Designing a minibinder against a GFA family protein

We start with a helical minibinder of 77 residues, which lays its first helix across strands and loops of a GFA family protein from Gammaproteobacteria. Nothing here is measured: every structure and every effect is a computed prediction.

Here is the target: MATSLVATCTCGGFRFESEREPIFQLTCHCLHCRQVSQAPSTNFAFFKLAESEVKGKTVVHSFTTDSGTKTIRETCATCGEMLLDRTEGFPQIIGVVADRIQPPYEFQARCHVWVASKCNEVAVPEGVKMFAGNMH

And here is the starting binder: SEEYERAGEALFVSRTMGVKVEGAEEAVRVYERLAEEAESEEDISRILSRYSPELRRLVRLAIEYLEKMGLPLRFRQ

Structure prediction before any mutation:
């Protein structure tokens, strides 16, 4: 593995690097992601934090789910783009908004989560596992 | 193999994204208890002995899945 995976925000104020491929990839349809990102869904790639480097200032957005899980989304302090997901459930990993990861990386969701709050116009590909959630 | 992936994925998404997965809530709670209490493999077996054979099996599958992802159950001490 000679090439690092790199993610940046548009303004260049934030940078993520990983020497390893993501350990899990999913698409999230939850209302918090939609609010913070201003997009109908968010693709996340999860990496082991110990194999990653993160630089740049972020703003923290916290949300506690009905199950009691505290999730954190971070946006670039300069340009406001959503970049990161963190959770107390697995503090040893970090989620990165996959659209920010530079080529040749190609995102492929293992599953979709929170599909009960999905926008009507968004399609979930056939055969992809889904976890509905209990929004509201 | 499908059951294995389903069990592990359900546990992973529940703990990372907070989504409640129908049919997996009890397994998630048992895993959380193991993460808080187990100090050894013997402790895992002892704690799991309190639960039905089906639940023990599902939790074991999820533990194995997470280990292959590089997220082994960490023991205290």
């Amino acid at each position: 593995m000679a090439t690092s995976l790199v993610a940046t925000c548009t303004c260049g104020g934030f940078r993520f690097e990983s020497e390893r491929e993501p350990i899990f990839q999913l698409t999230c349809h939850c209302l918090h992601c939609r609010q913070v990102s201003q997009a109908p869904s968010t693709n996340f790639a999860f990496f082991k934090l110990a194999e990653s480097e993160v630089k740049g200032k972020t703003v923290v957005h916290s949300f506690t789910t009905d199950s009691g899980t505290k999730t954190i989304r971070e946006t670039c302090a300069t340009c406001g783009e959503m970049l990161l997901d963190r959770t107390e459930g697995f503090p040893q990993i970090i989620g990165v908004v996959a659209d920010r990861i530079q080529p040749p990386y190609e995102f492929q969701a293992r599953c979709h989560v929170w599909v009960a709050s999905k926008c009507n116009e968004v399609a979930v590909p056939e055969g992809v596992k889904m976890f509905a959630g209990n929004m509201h | 193999s499908e059951e294995y992936e389903r069990a592990g994925e359900a546990l992973f998404v529940s703990r990372t994204m907070g989504v409640k997965v129908e049919g997996a809530e009890e397994a998630v709670r048992v895993y959380e208890r193991l993460a808080e209490e187990a100090e050894s493999e013997e402790d895992i077996s002892r704690i799991l002995s309190r639960y039905s054979p089906e639940l023990r099996r599902l939790v074991r599958l999820a533990i194995e899945y997470l280990e292959k992802m590089g997220l082994p159950l960490r023991f205290r001490q």

On binder helix 1, E5 and E9 form salt bridges with target R110 and K129, while the binder's F12, V13, T16 and M17 cover a largely hydrophobic surface. The following loop reaches target W114 and F131. Binder helix 4 and the loop after it meet target I23 and F90. Mutations are always in the binder, and we compare each candidate with the incumbent, the best design so far.

Our first candidate is F12M+V13N+R15K. Binder F12 nestles among target F24, F46, F90 and I93, V13 meets target F24, V113 and F131, and R15 hydrogen-bonds to target T87 and G89. Relative to the incumbent, these mutations make the predicted interaction far weaker. The binder cannot be placed reliably. Losing an aromatic ring and putting an amide on a hydrophobic patch are both plausible causes.

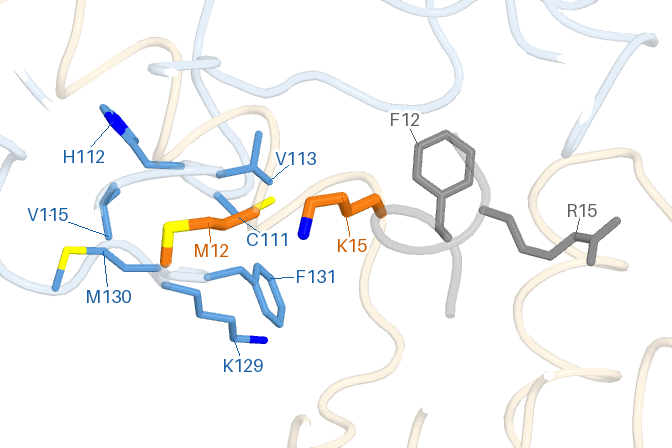
R15K and F12M overlaid on the earlier pose near target V113, K129 and F131, with old side chains gray, new ones orange and target residues blue. Each close-up shows one of several predicted models, with close polar atoms joined by dashes; the discussion ignores those that don't recur across predictions.

Now consider F12L+M17I+G18S. Binder F12 fills its aromatic site, M17 reaches target L26, C28, F44 and V113, and the G18 backbone hydrogen-bonds to target S67. The set is predicted to destabilize the complex greatly. No dependable arrangement emerges, perhaps because branched side chains fit poorly where a flat ring and a flexible methionine sat.

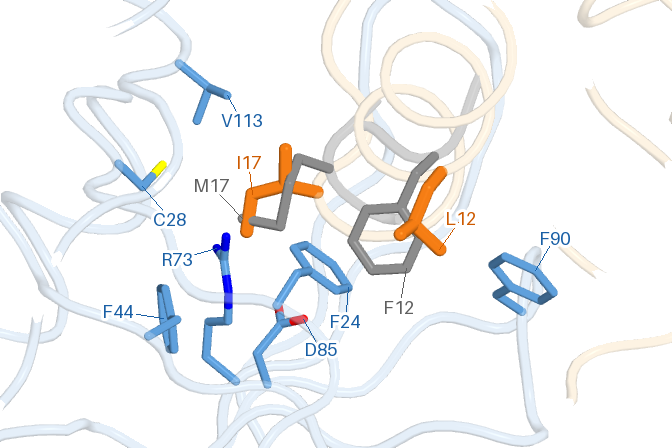
M17I and F12L, with target F24, C28, F44, F90 and V113.

E9R+Y31F changes binder E9, paired with target R110 and K129, and binder Y31, which grazes target F90. All told, this variant is expected to bind far more weakly. Its position is uncertain, but arginine facing two positive side chains suggests repulsion.

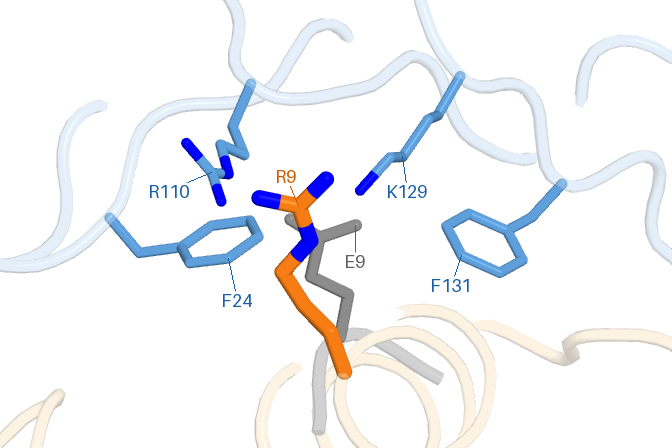
E9R overlaid on the earlier pose, with target F24, R110, K129 and F131.

G18S+M69Y replaces the glycine bonded to target S67 and the methionine resting on target I23 and F24. The computed effect on binding is a large reduction. The serine meets target T65 instead, the tyrosine only brushes target I23 and K48, and binder E5 loses its bridge to target K129. The turn may need glycine's flexibility, or the ring may fit badly.

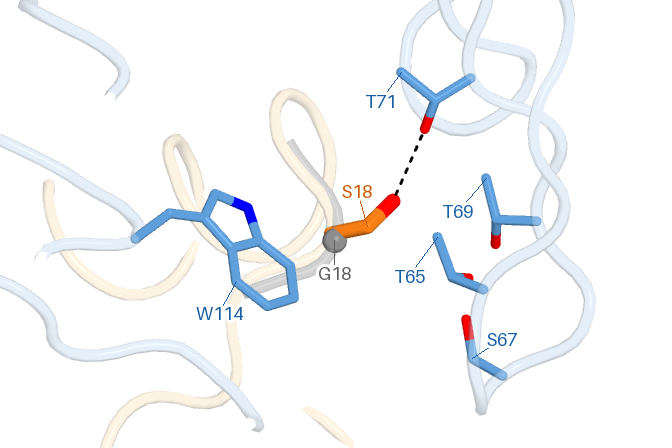
G18S, with target T65, S67 and W114.

In L11V+K20P+R76E, only binder K20 starts with a steady contact, against target S67. Compared with the incumbent, the modelled interaction is stronger, so all three mutations carry forward. The proline lies against target W114 and G133, and the valine grazes target F90, although binder R6 and L71 lose touch with target F131 and I93, respectively. Proline may stiffen the loop while offering the tryptophan a nonpolar ring, but we cannot credit it alone.

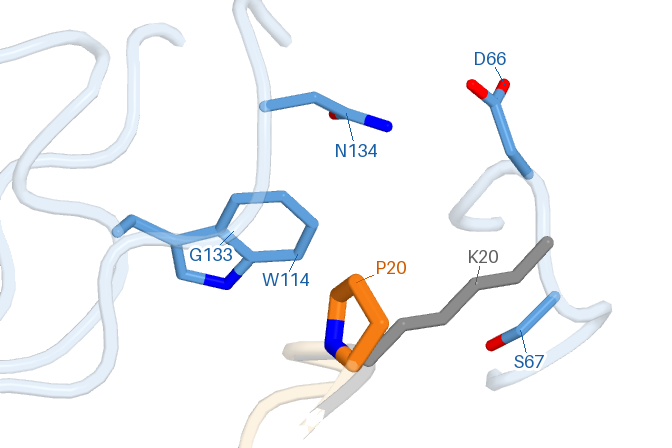
K20P, with target S67, W114 and G133.

Next comes Y31N+L71Y. Binder Y31 skims target F90, and binder L71 sits among target I23, F90 and Q92. The predicted outcome is a much less stable complex. The new tyrosine hydrogen-bonds to the backbone of target G89 but leaves target I23, and binder E5 and E9 lose contacts with target K129. The new bond apparently cannot offset the losses, and Y31N may also loosen the binder's fold.

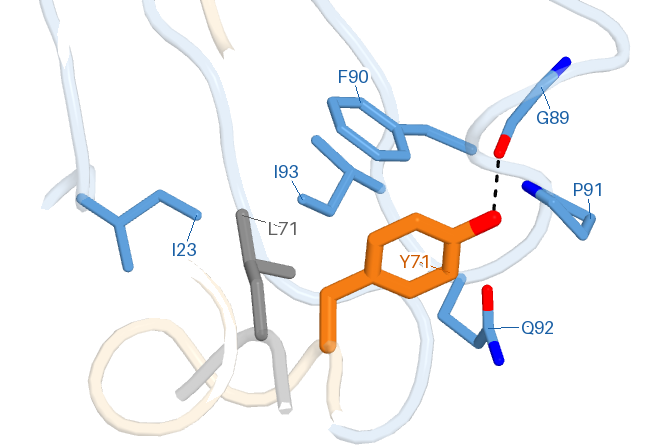
L71Y, with target I23, G89, F90, P91 and Q92.

G70R+P72E alters a glycine lightly touching target K48 and a proline with no lasting contact. Overall, the variant is predicted to bind far more weakly. We get no trustworthy placement. Both old residues have distinctive backbone preferences, so they may shape the loop presenting binder L71.

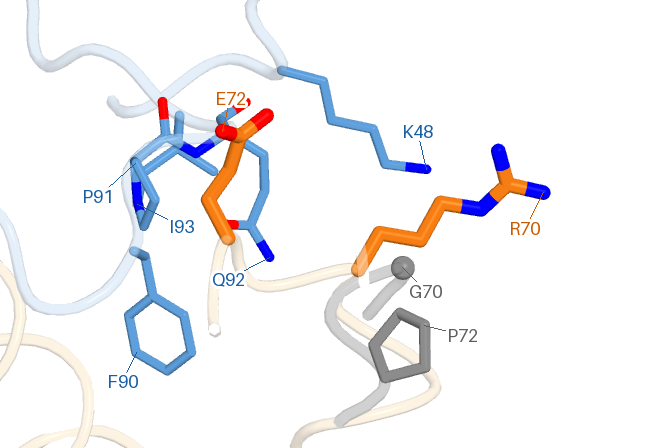
P72E and G70R overlaid on the earlier pose, with target K48, F90 and Q92.

P20I+Y65N replaces the proline against target W114 and G133, and a tyrosine at the fringe of target F24 and R110. The effect on predicted binding is a steep drop. Neither new residue holds a contact, the binder shifts, and its F12 and V19 part from target I93 and F131, respectively. That fits a useful role for proline, though Y65N could contribute.

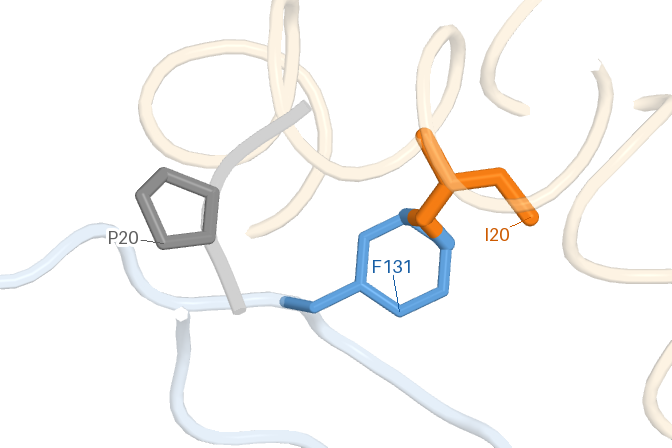
P20I near target F131, with the old binder overlaid on the new pose.

L34I+Y51L+P72G involves residues that have no steady hold on the target. Relative to the incumbent, it makes the computed interaction weaker. The replacements also stay clear of the target, so contacts do not explain this result.

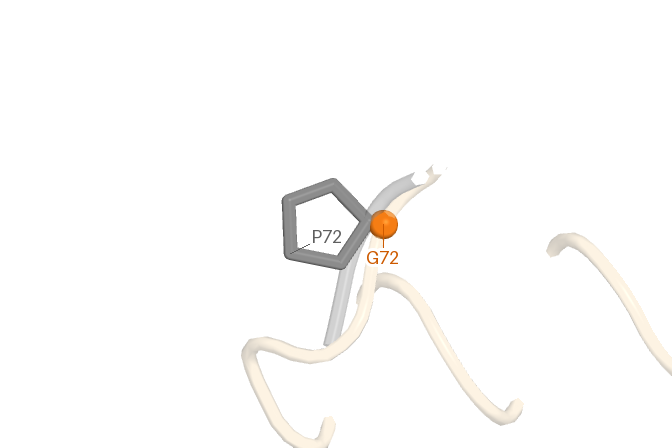
P72G, with no target residue close enough to draw.

Take V11R+L71Y. The valine grazes target F90, and the leucine meets target I23, F90 and Q92. The pair is expected to destabilize the complex severely. Its geometry is unresolved. Both candidates containing L71Y fare badly, which casts suspicion on the bulkier ring without isolating it.

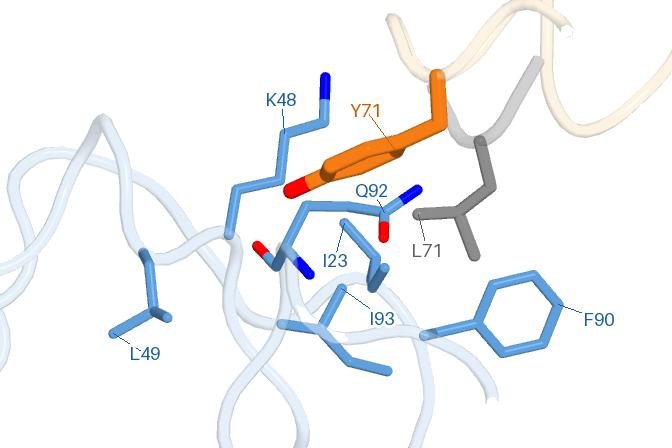
L71Y overlaid on the earlier pose, with target I23, F90 and Q92.

T16F+V19L enlarges a threonine against target T87 and F90, and a valine against target V113, W114 and F131. Taken together, the variant is modelled as binding far more weakly. The phenylalanine adds target F46, R86 and I93, and the leucine adds target G133. However, binder F12 loses target I93, and binder R15 loses its hydrogen bond to target T87. The added bulk probably displaces well-seated neighbours.

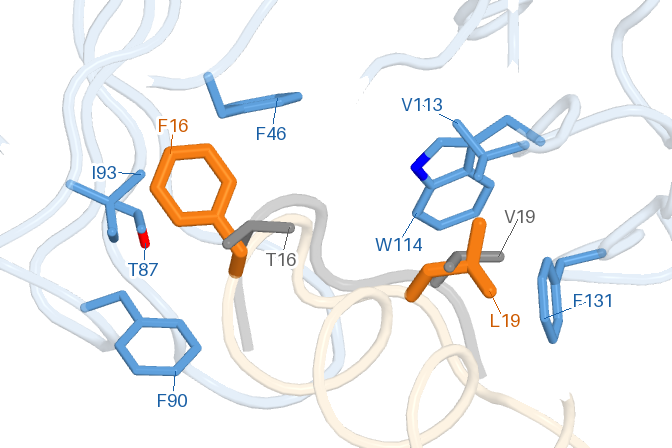
T16F and V19L, with target F46, T87, F90, I93, W114 and F131.

With E67R+M69L, we change a glutamate lacking steady contact and the methionine on target I23 and F24. The predicted effect on binding is an improvement, and both mutations join the incumbent. Leucine keeps only target I23, and arginine finds no steady partner, so the contacts offer little explanation. Leucine may cost less flexibility on binding, or the charge reversal may help indirectly.

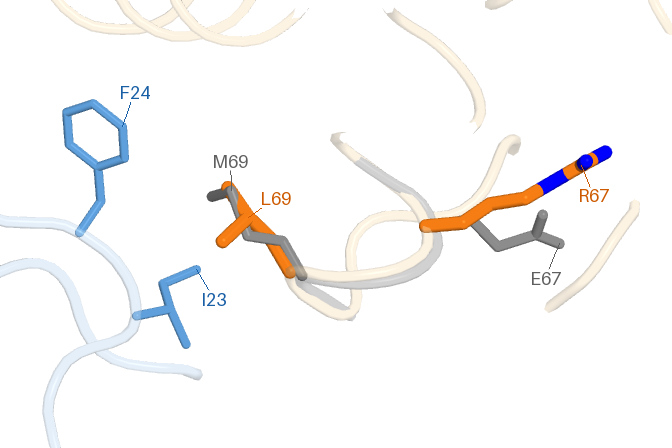
M69L and E67R, with target I23 and F24.

R6E+S45D replaces an arginine that again rests on target F131 in this incumbent, and a serine outside the interface. The predicted interaction is neither clearly stronger nor weaker, so the incumbent stays. The glutamate just reaches target K129, while binder E5 loses its bridge to that lysine and binder E9 loses a contact with target F131. Those contacts seem dispensable here.

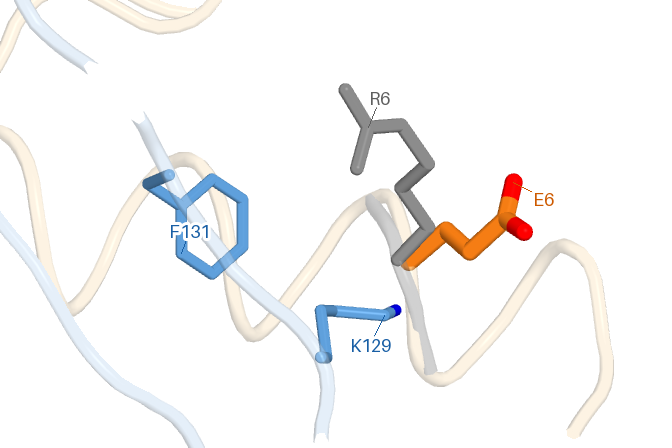
R6E, with target K129 and F131.

In V13P+P20R+L69K, the valine starts on target F24, V113 and F131, the proline on target W114 and G133, and the leucine on target I23. The computed outcome is a greatly destabilized complex. No binding mode is convincing. Proline probably distorts helix 1, and the new charges would face nonpolar surfaces.

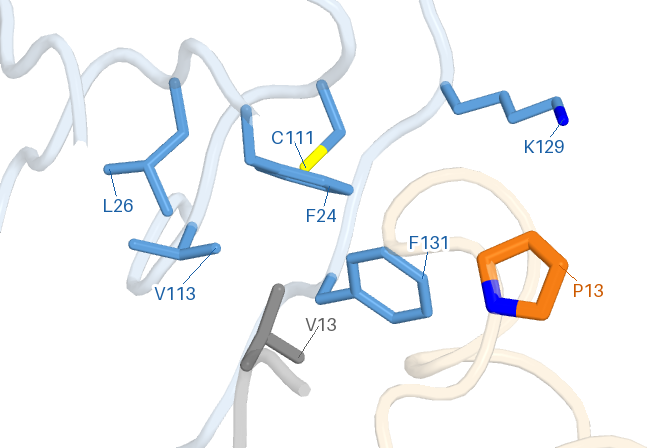
V13P overlaid on the earlier pose, with target F24, V113 and F131.

F12A+L71S shrinks the ring among target F24, F46, F90 and I93, and the leucine beside target I23, F90 and Q92. All told, predicted binding is far weaker. The binder has no reliable position, plausibly because so much hydrophobic surface is gone.

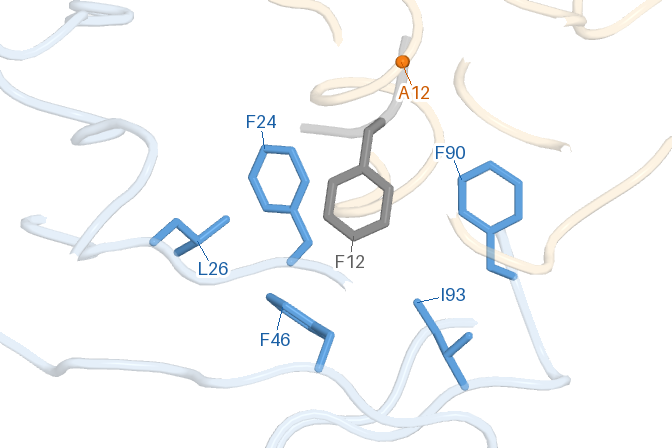
F12A overlaid on the earlier pose, with target F24, F46, F90 and I93.

E9G+F12Y removes the glutamate bridging target R110 and K129 and adds a hydroxyl to the ring in that same aromatic site. Judged against the incumbent, the effect is a large reduction in expected binding. The placement is again uncertain. Lost charge pairing, a floppier helix and a buried hydroxyl could each contribute.

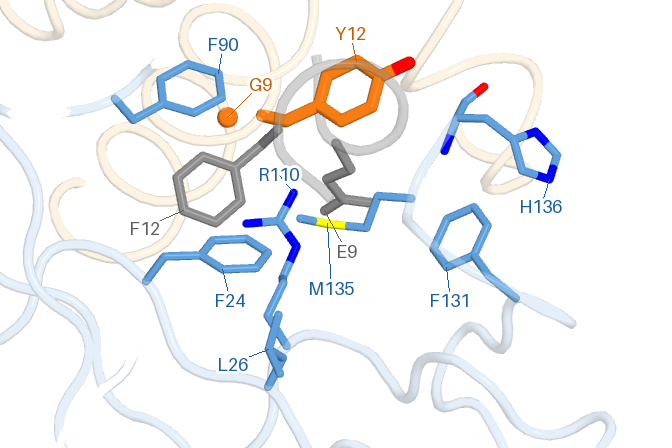
F12Y and E9G, with target F24, F90, R110 and F131.

The best design overall is therefore L11V+K20P+E67R+M69L+R76E. It is predicted to bind better than the start, and its interface is modelled with confidence.

Here is its sequence: SEEYERAGEAVFVSRTMGVPVEGAEEAVRVYERLAEEAESEEDISRILSRYSPELRRLVRLAIEYLRKLGLPLRFEQ

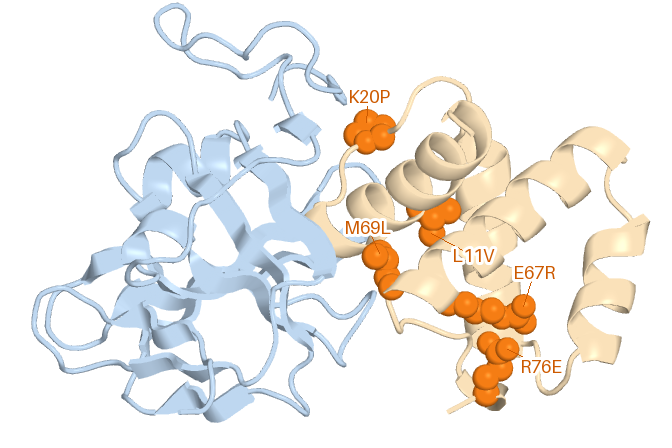
The whole final complex, with the target pale blue, the binder pale orange and side chains that differ from the start as orange spheres.

So what does this target want? The mutations come in groups, so our lessons about single positions are inferences. The predictions favor a hydrophobic face on binder helix 1: phenylalanine at 12, compact residues at 13 and 16, and flexible methionine at 17. Flanking that face, they favor acidic residues, especially binder E9, opposite target R110 and K129, and binder R15 hydrogen-bonding to target T87 and G89.

In the following binder loop, they favor glycine at 18, valines at 19 and 21, and proline at 20, against target W114. Binder leucines at 66, 69 and 71 cover the patch around target I23 and F90. The predictions argue against positive charge at binder position 9, polar residues on the hydrophobic face, proline within helix 1, large rings at 16, 69 or 71, and disturbing the binder's G70 and P72. Above all, they favor side chains that fit without displacing their neighbours.